The target is the ribonuclease P protein component from Caldimicrobium sp.: MASNNRLKLKRKEIERLFKEGKKIWLEDILLIIFLPNSLGIRRFAVVASRKVGKALKRNRAKRLLREFFRRNENIFPASADFILVASPKILSFKYSELEEKLKPKLSEEFSNAVP

The starting binder is a nanobody, numbered sequentially along its chain: QVQLQESGGGLVQAGGSLRLSCAASGNTSLILDMGWYRQAPGKERELVASILMGRATIYADSVKGRFTISRDNAKNTVYLQMNSLKPEDTAVYYCAAIQLKGYNLDYYDLDQIEYWGQGTQVTVSS

Computed backbone of the complex, before any changes:
Amino acid sequence: MASNNRLKLKRKEIERLFKEGKKIWLEDILLIIFLPNSLGIRRFAVVASRKVGKALKRNRAKRLLREFFRRNENIFPASADFILVASPKILSFKYSELEEKLKPKLSEEFSNAVP
Amino acid sequence: QVQLQESGGGLVQAGGSLRLSCAASGNTSLILDMGWYRQAPGKERELVASILMGRATIYADSVKGRFTISRDNAKNTVYLQMNSLKPEDTAVYYCAAIQLKGYNLDYYDLDQIEYWGQGTQVTVSS
Repeated sequence: MASNNRLKLKRKEIERLFKEGKKIWLEDILLIIFLPNSLGIRRFAVVASRKVGKALKRNRAKRLLREFFRRNENIFPASADFILVASPKILSFKYSELEEKLKPKLSEEFSNAVP
Repeated sequence: QVQLQESGGGLVQAGGSLRLSCAASGNTSLILDMGWYRQAPGKERELVASILMGRATIYADSVKGRFTISRDNAKNTVYLQMNSLKPEDTAVYYCAAIQLKGYNLDYYDLDQIEYWGQGTQVTVSS
């Protein structure tokens, strides 16, 4: 029953990510903020501003972000913490279109950084 | 707490320009969005323009091509350059900011705080 709190980003960690994290925009649709961690795992949080729309639209934006991270997880740096932020533009895509448009940019950003 | 201070409103002839400014002060960490809304007499408040993390912008259809939003991150200030003004743009313009509270960020974050300025009047005479 005890929650595995080490797998979730805490407020101080989120604040550090926003302050010190590297920021990568994928086509002005999706912002990735990240920092290395020492945990050997990837941790992530998803964010959609209230300006994305009402609750249904925000929930859909967050689902698109979670799906994008989960399906492309191996491209993201190992042992790092991430925040994925949705631009309102994300709502113009179904998932397959989003992946087709953004996965090449994701690979370009992270595959060239790994020796 | 975040305080927002608008400036730059006033009276202008149709076809003219104004530049609104909104400075944020206080605890400005985790501000996700800043933007402008307007409310004309007898109408509901509507979004004019917003800017996400200093880069991704949204404009109302009625202002596209005429208004430009920008943000100076060093000064925590957002600007609205309003060109080719029309009498229909007459309204009180409000600066707004969205601050992220941060808990439960790995799911849907329902705790976002909205801050509003006092508003600045823009009047466009024909």

All structures and binding effects here are computer predictions, not measurements.

Problem: Is the binder mutant with M53->F and Q112->L predicted to be a stronger binder?

Solution: No, it's predicted to be weaker, so the starting design remains our reference, the best so far. F53 adds contacts with target K23 and I33, but L112 cannot make glutamine's hydrogen bonds to the target backbone at A48 and R50. That loss may outweigh the extra packing, though either change could be responsible.

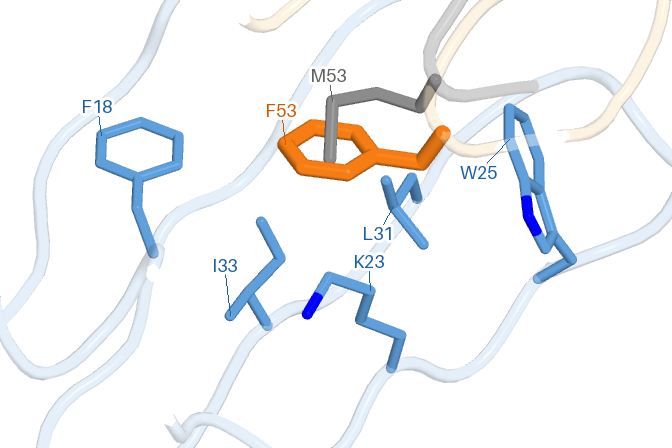
M53->F near target F18, K23, L31 and I33, with the old side chain gray, the new one orange and target residues blue. Throughout, dashed lines are the polar contacts of just the one model drawn; the text counts only contacts that most of the models share.

Problem: Does L32->I improve predicted binding, or is it a liability?

Solution: It improves predicted binding, and this mutant becomes the reference. The CDR1 side chain leaves target V47 and S49 to rest against F18. Isoleucine branches closer to the backbone than leucine, which may suit it to that aromatic neighbor.

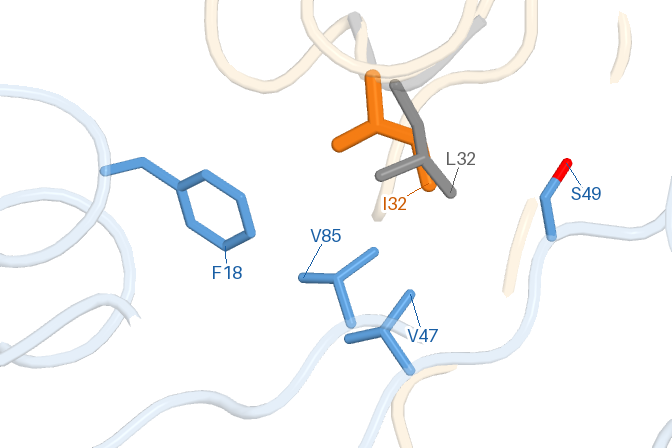
L32->I among target F18, V47, S49 and V85.

Problem: Are L100->Y and Y103->W likely to harm binding?

Solution: Yes, they're likely very harmful. In the reference, binder L100 sits against target F18 and V47, while binder Y103 only grazes target K8 and L9. The larger rings may not fit, but the mutant cannot be placed reliably, so there are no new contacts to check.

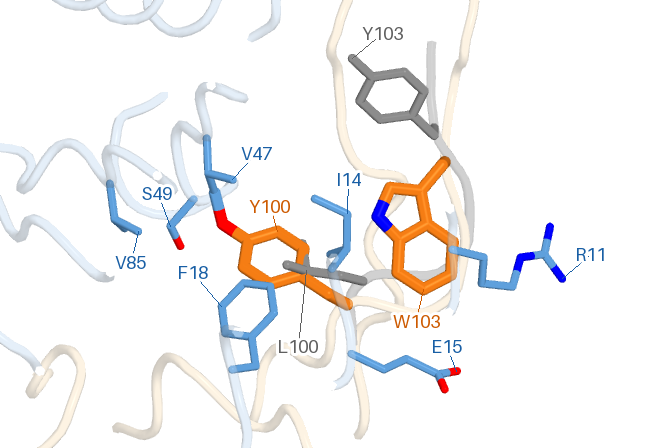
L100->Y and Y103->W with target R11, I14, F18 and V47.

Problem: Is the mutant with I98->Y and L105->Q predicted to bind more strongly?

Solution: No, it appears comparable, and the reference stands. Binder residue 98 trades target K51 for R50, and residue 105 loses its backbone hydrogen bond to target K8. These contacts may be dispensable, or offset by small gains elsewhere.

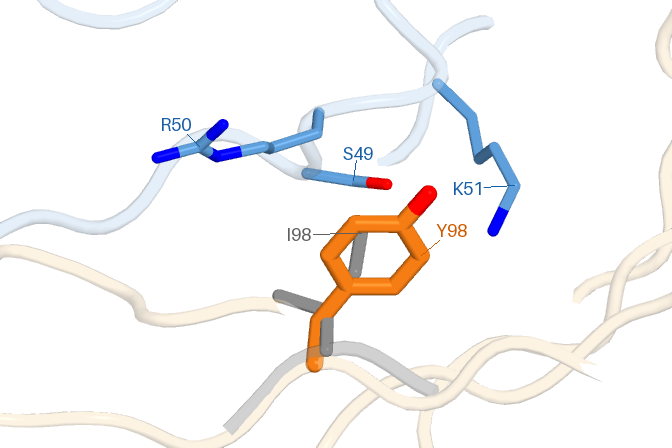
I98->Y beside target S49, R50 and K51.

Problem: Do D33->E and L100->I make a stronger binder in the model?

Solution: Yes, it's predicted to be stronger, and both changes are kept. E33 preserves the hydrogen bond to target S49 and adds one to the backbone of R50, plausibly through its longer reach. Target K51 loses its salt bridge to this position but gains a hydrogen bond with binder Y37. I100 stays on target F18 while letting go of V47 and R11. Neither change can be credited alone.

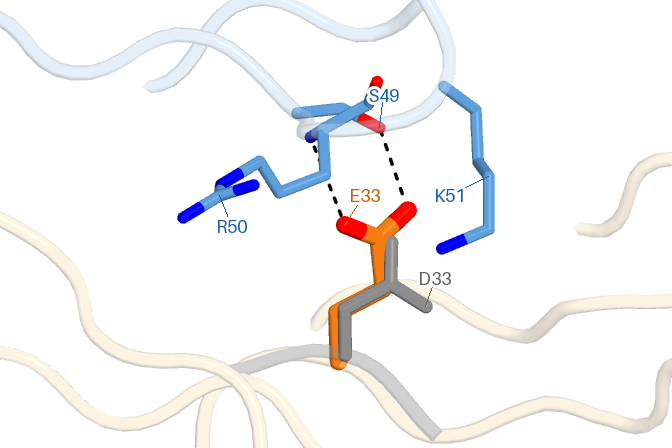
D33->E beside target S49, R50 and K51.

Problem: Does pairing S50->A with L105->M improve modelled binding, or is it a liability?

Solution: It's a large predicted liability. A50 touches target K51 as serine did, and M105 adds target N4 to L7 and K8. Binder E33 loses its hydrogen bond to the target R50 backbone, but the contacts don't clearly explain so steep a drop.

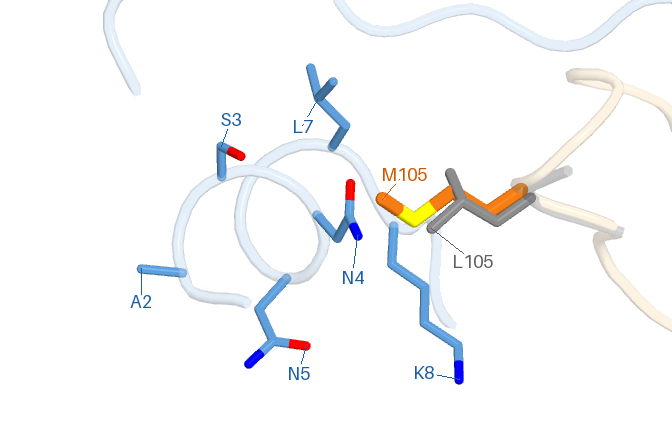
L105->M near target N4, L7 and K8.

Problem: Are A56->V and K101->R likely to be harmful to binding?

Solution: No, they're likely beneficial, and both join the reference. Where alanine touched only target W25, V56 also reaches D28 and S87. R101 keeps the backbone hydrogen bond to target R11, although their positive charges now lie close together. Fuller packing by valine is a plausible explanation, but it isn't tested separately.

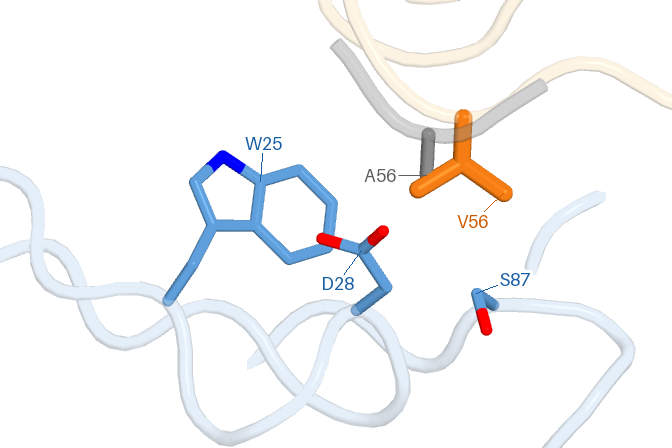
A56->V with target W25, D28 and S87.

Problem: Is the mutant with L30->T, S50->Y and R101->I predicted to bind more strongly?

Solution: No, it's predicted to bind more weakly. The smaller T30 keeps target E15 and F18 but misses I14, and I101 loses the backbone hydrogen bond to target R11. Y50 still meets target K51. Either loss could matter, as could tyrosine's bulk.

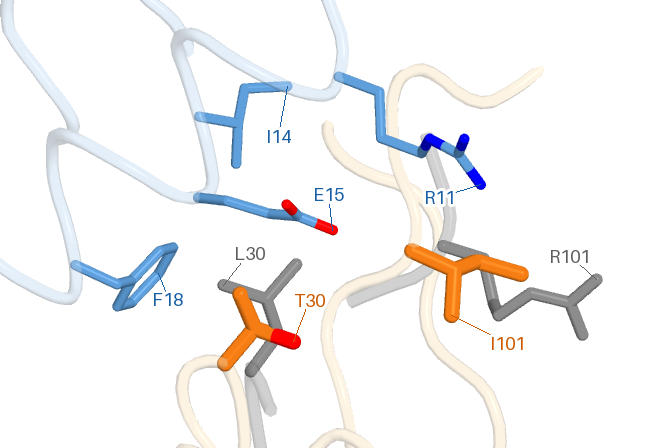
L30->T and R101->I near target R11, I14, E15 and F18.

Problem: Is the Y107->W mutant expected to be a stronger binder?

Solution: No, it's expected to bind about as well, and isn't kept. Y107 has no consistent partner in the reference, whereas W107 lies against target N4, L7 and K8. Extra contact near the target's N-terminus seems to earn little here.

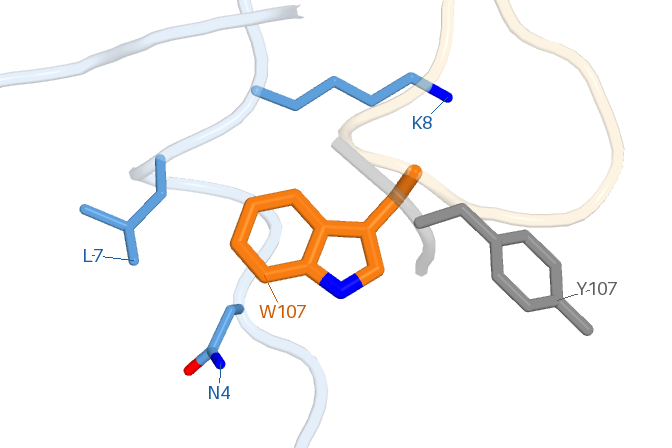
Y107->W beside target N4, L7 and K8.

Problem: Do E33->Q and M53->D improve predicted binding, or are they a liability?

Solution: They're a serious liability in the model. Neutral Q33 keeps the hydrogen bond to target S49 but loses the one to R50, along with the salt bridge that E33 now makes to target K51. D53 gains a salt bridge to target K23 but abandons F18 and W25. A charge is probably a poor substitute for methionine on that greasy patch.

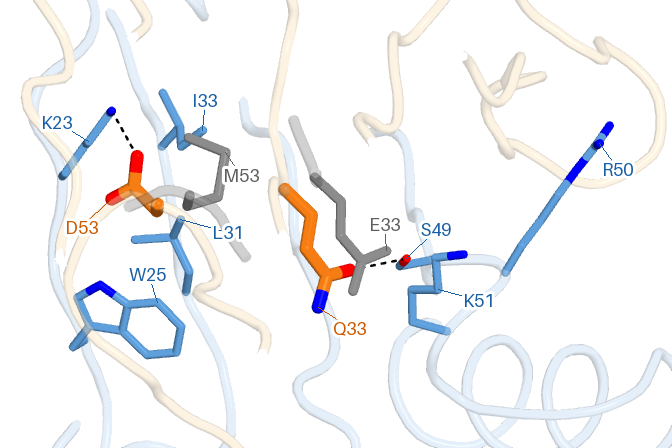
M53->D and E33->Q with target K23, W25, L31, S49 and K51.

Problem: Are R55->G and I100->L likely to hurt binding?

Solution: Yes, they're likely to hurt it badly. Glycine removes the side chain that lay against target W25 and paired with D28. L100 holds target V47 but not F18, and the whole binder shifts. Since earlier references tolerated L100, the missing arginine is the likelier cause.

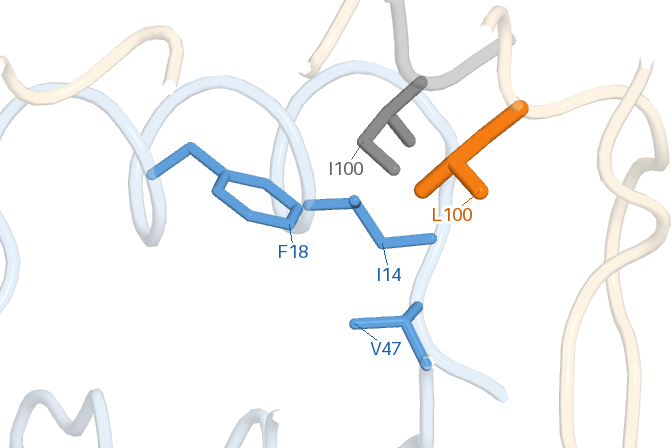
I100->L near target I14, F18 and V47.

Problem: Is the mutant with N27->Y and I58->L predicted to bind the target more strongly?

Solution: No, it appears comparable, so neither change is kept. Binder residue 27 only skims the target in either form, while residue 58 swaps target P88 for K51. Both positions seem to have some latitude.

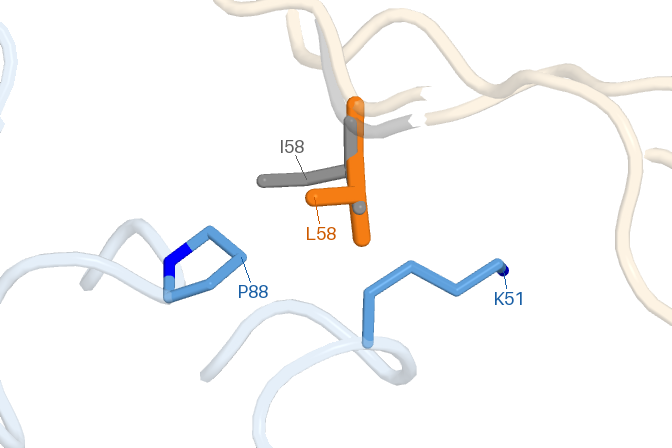
I58->L with target K51 and P88.

Problem: Is the L110->Y mutant predicted to be a stronger binder?

Solution: No, it's predicted to be far weaker. In CDR3, L110 nestles against target A45, V47 and I83 while its backbone hydrogen bonds to that of target V46. Y110 keeps A45 but otherwise turns to target I14 and the L9 backbone, losing the strand pairing. The site probably cannot accommodate a large ring with a polar tip.

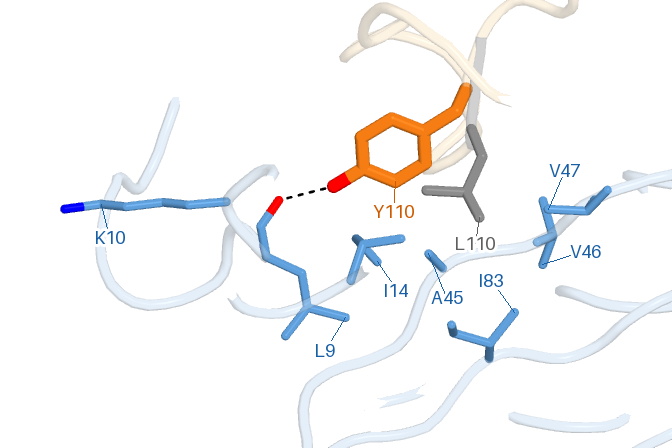
L110->Y among target L9, I14, A45, V46, V47 and I83.

Problem: Does combining E33->H and I100->S improve computed binding, or is it a liability?

Solution: It's a major predicted liability. The changes replace both the glutamate engaging target S49, R50 and K51 and the isoleucine covering target F18 and V47. No trustworthy arrangement of the complex emerges, so new contacts cannot tell us which loss matters.

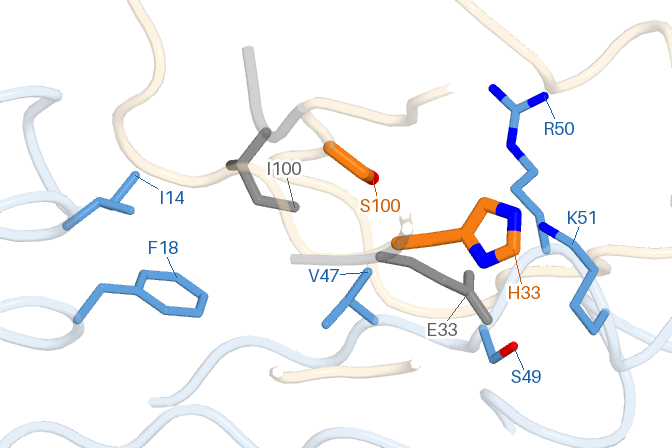
I100->S and E33->H laid onto the reference pose, with target F18, V47, S49, R50 and K51.

Problem: Are E33->H and Y108->F likely to be harmful to binding?

Solution: No, they're likely neutral, and the reference is unchanged. H33 gives up the salt bridge to target K51 but still hydrogen bonds to S49. F108 retains target F44 and the backbone pairing with V46, and adds L7. Histidine's acceptability here points to I100->S as the previous mutant's main trouble.

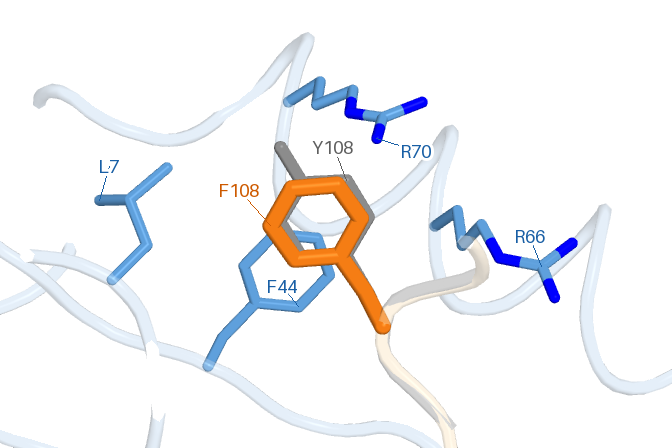
Y108->F near target L7, F44, R66 and R70.

Problem: Is the mutant with S29->D, Q99->L and Y108->F predicted to bind more strongly?

Solution: Yes, it appears stronger in the model and becomes the reference. Where S29 hardly reached target E15, D29 contacts K19, whose opposite charge may help. F108 again adds target L7, and binder residue 99 has no stable target contact before or after. The gain can't be assigned to one change.

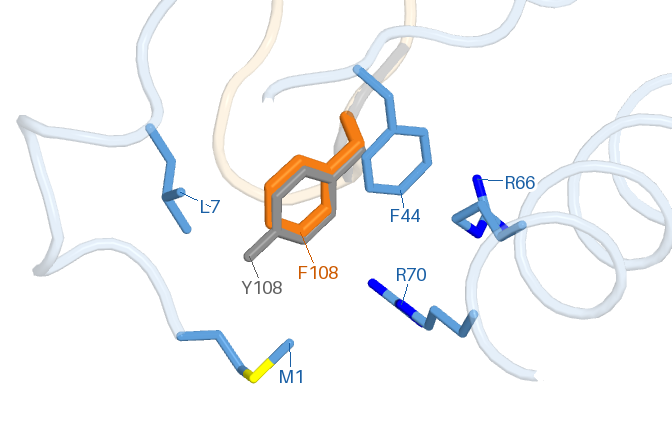
Y108->F with target M1, L7, F44, R66 and R70.

Problem: Is the L52->F mutant expected to be a stronger binder?

Solution: No, it's expected to be much weaker. F52 keeps leucine's contacts with target W25, S49, V85 and S87 and adds A86 and P88. However, binder E33 loses its hydrogen bond to target R50 and its salt bridge to K51. The ring may be crowding the neighboring polar network.

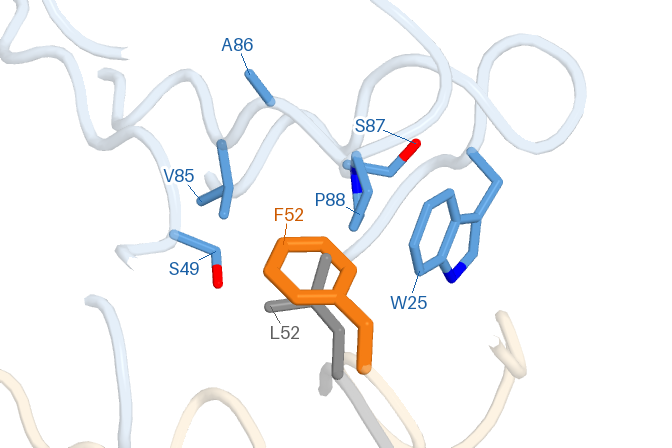
L52->F among target W25, S49, V85, A86, S87 and P88.

The best design overall carries S29->D, L32->I, D33->E, A56->V, Q99->L, L100->I, K101->R and Y108->F, and is predicted to bind far better than the start: QVQLQESGGGLVQAGGSLRLSCAASGNTDLIIEMGWYRQAPGKERELVASILMGRVTIYADSVKGRFTISRDNAKNTVYLQMNSLKPEDTAVYYCAAILIRGYNLDYFDLDQIEYWGQGTQVTVSS

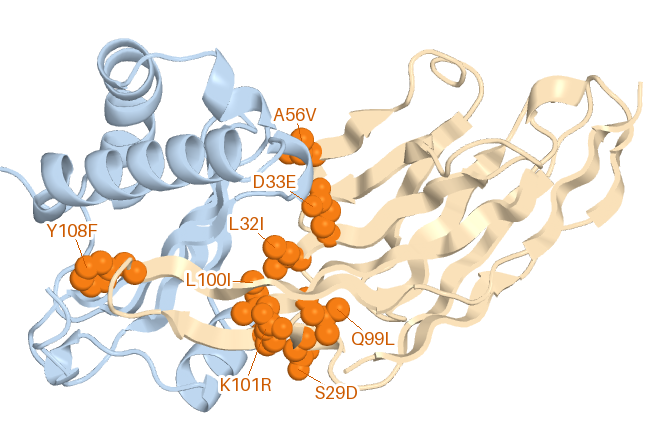
The final complex, with the target pale blue, the binder pale orange and side chains that differ from the start as orange spheres.

The predictions favor medium-sized hydrophobic side chains on this target's nonpolar surface: binder I32, M53 and I100 around target F18, binder L52 and V56 by target W25 and S87, and binder L110 against target A45, V47 and I83. Binder F108 and L110 also pair their backbones with target V46.

Around that core, they favor matched polar partners: binder E33 for target S49, R50 and K51, binder R55 for target D28, and binder Q112 for the target backbone at A48. They argue most directly against aromatic rings at binder positions 52 and 110. With less certainty, because the changes came in combinations, they also discourage tyrosine or serine at 100, aspartate at 53, glycine at 55, leucine at 112 and replacing the binder's S50.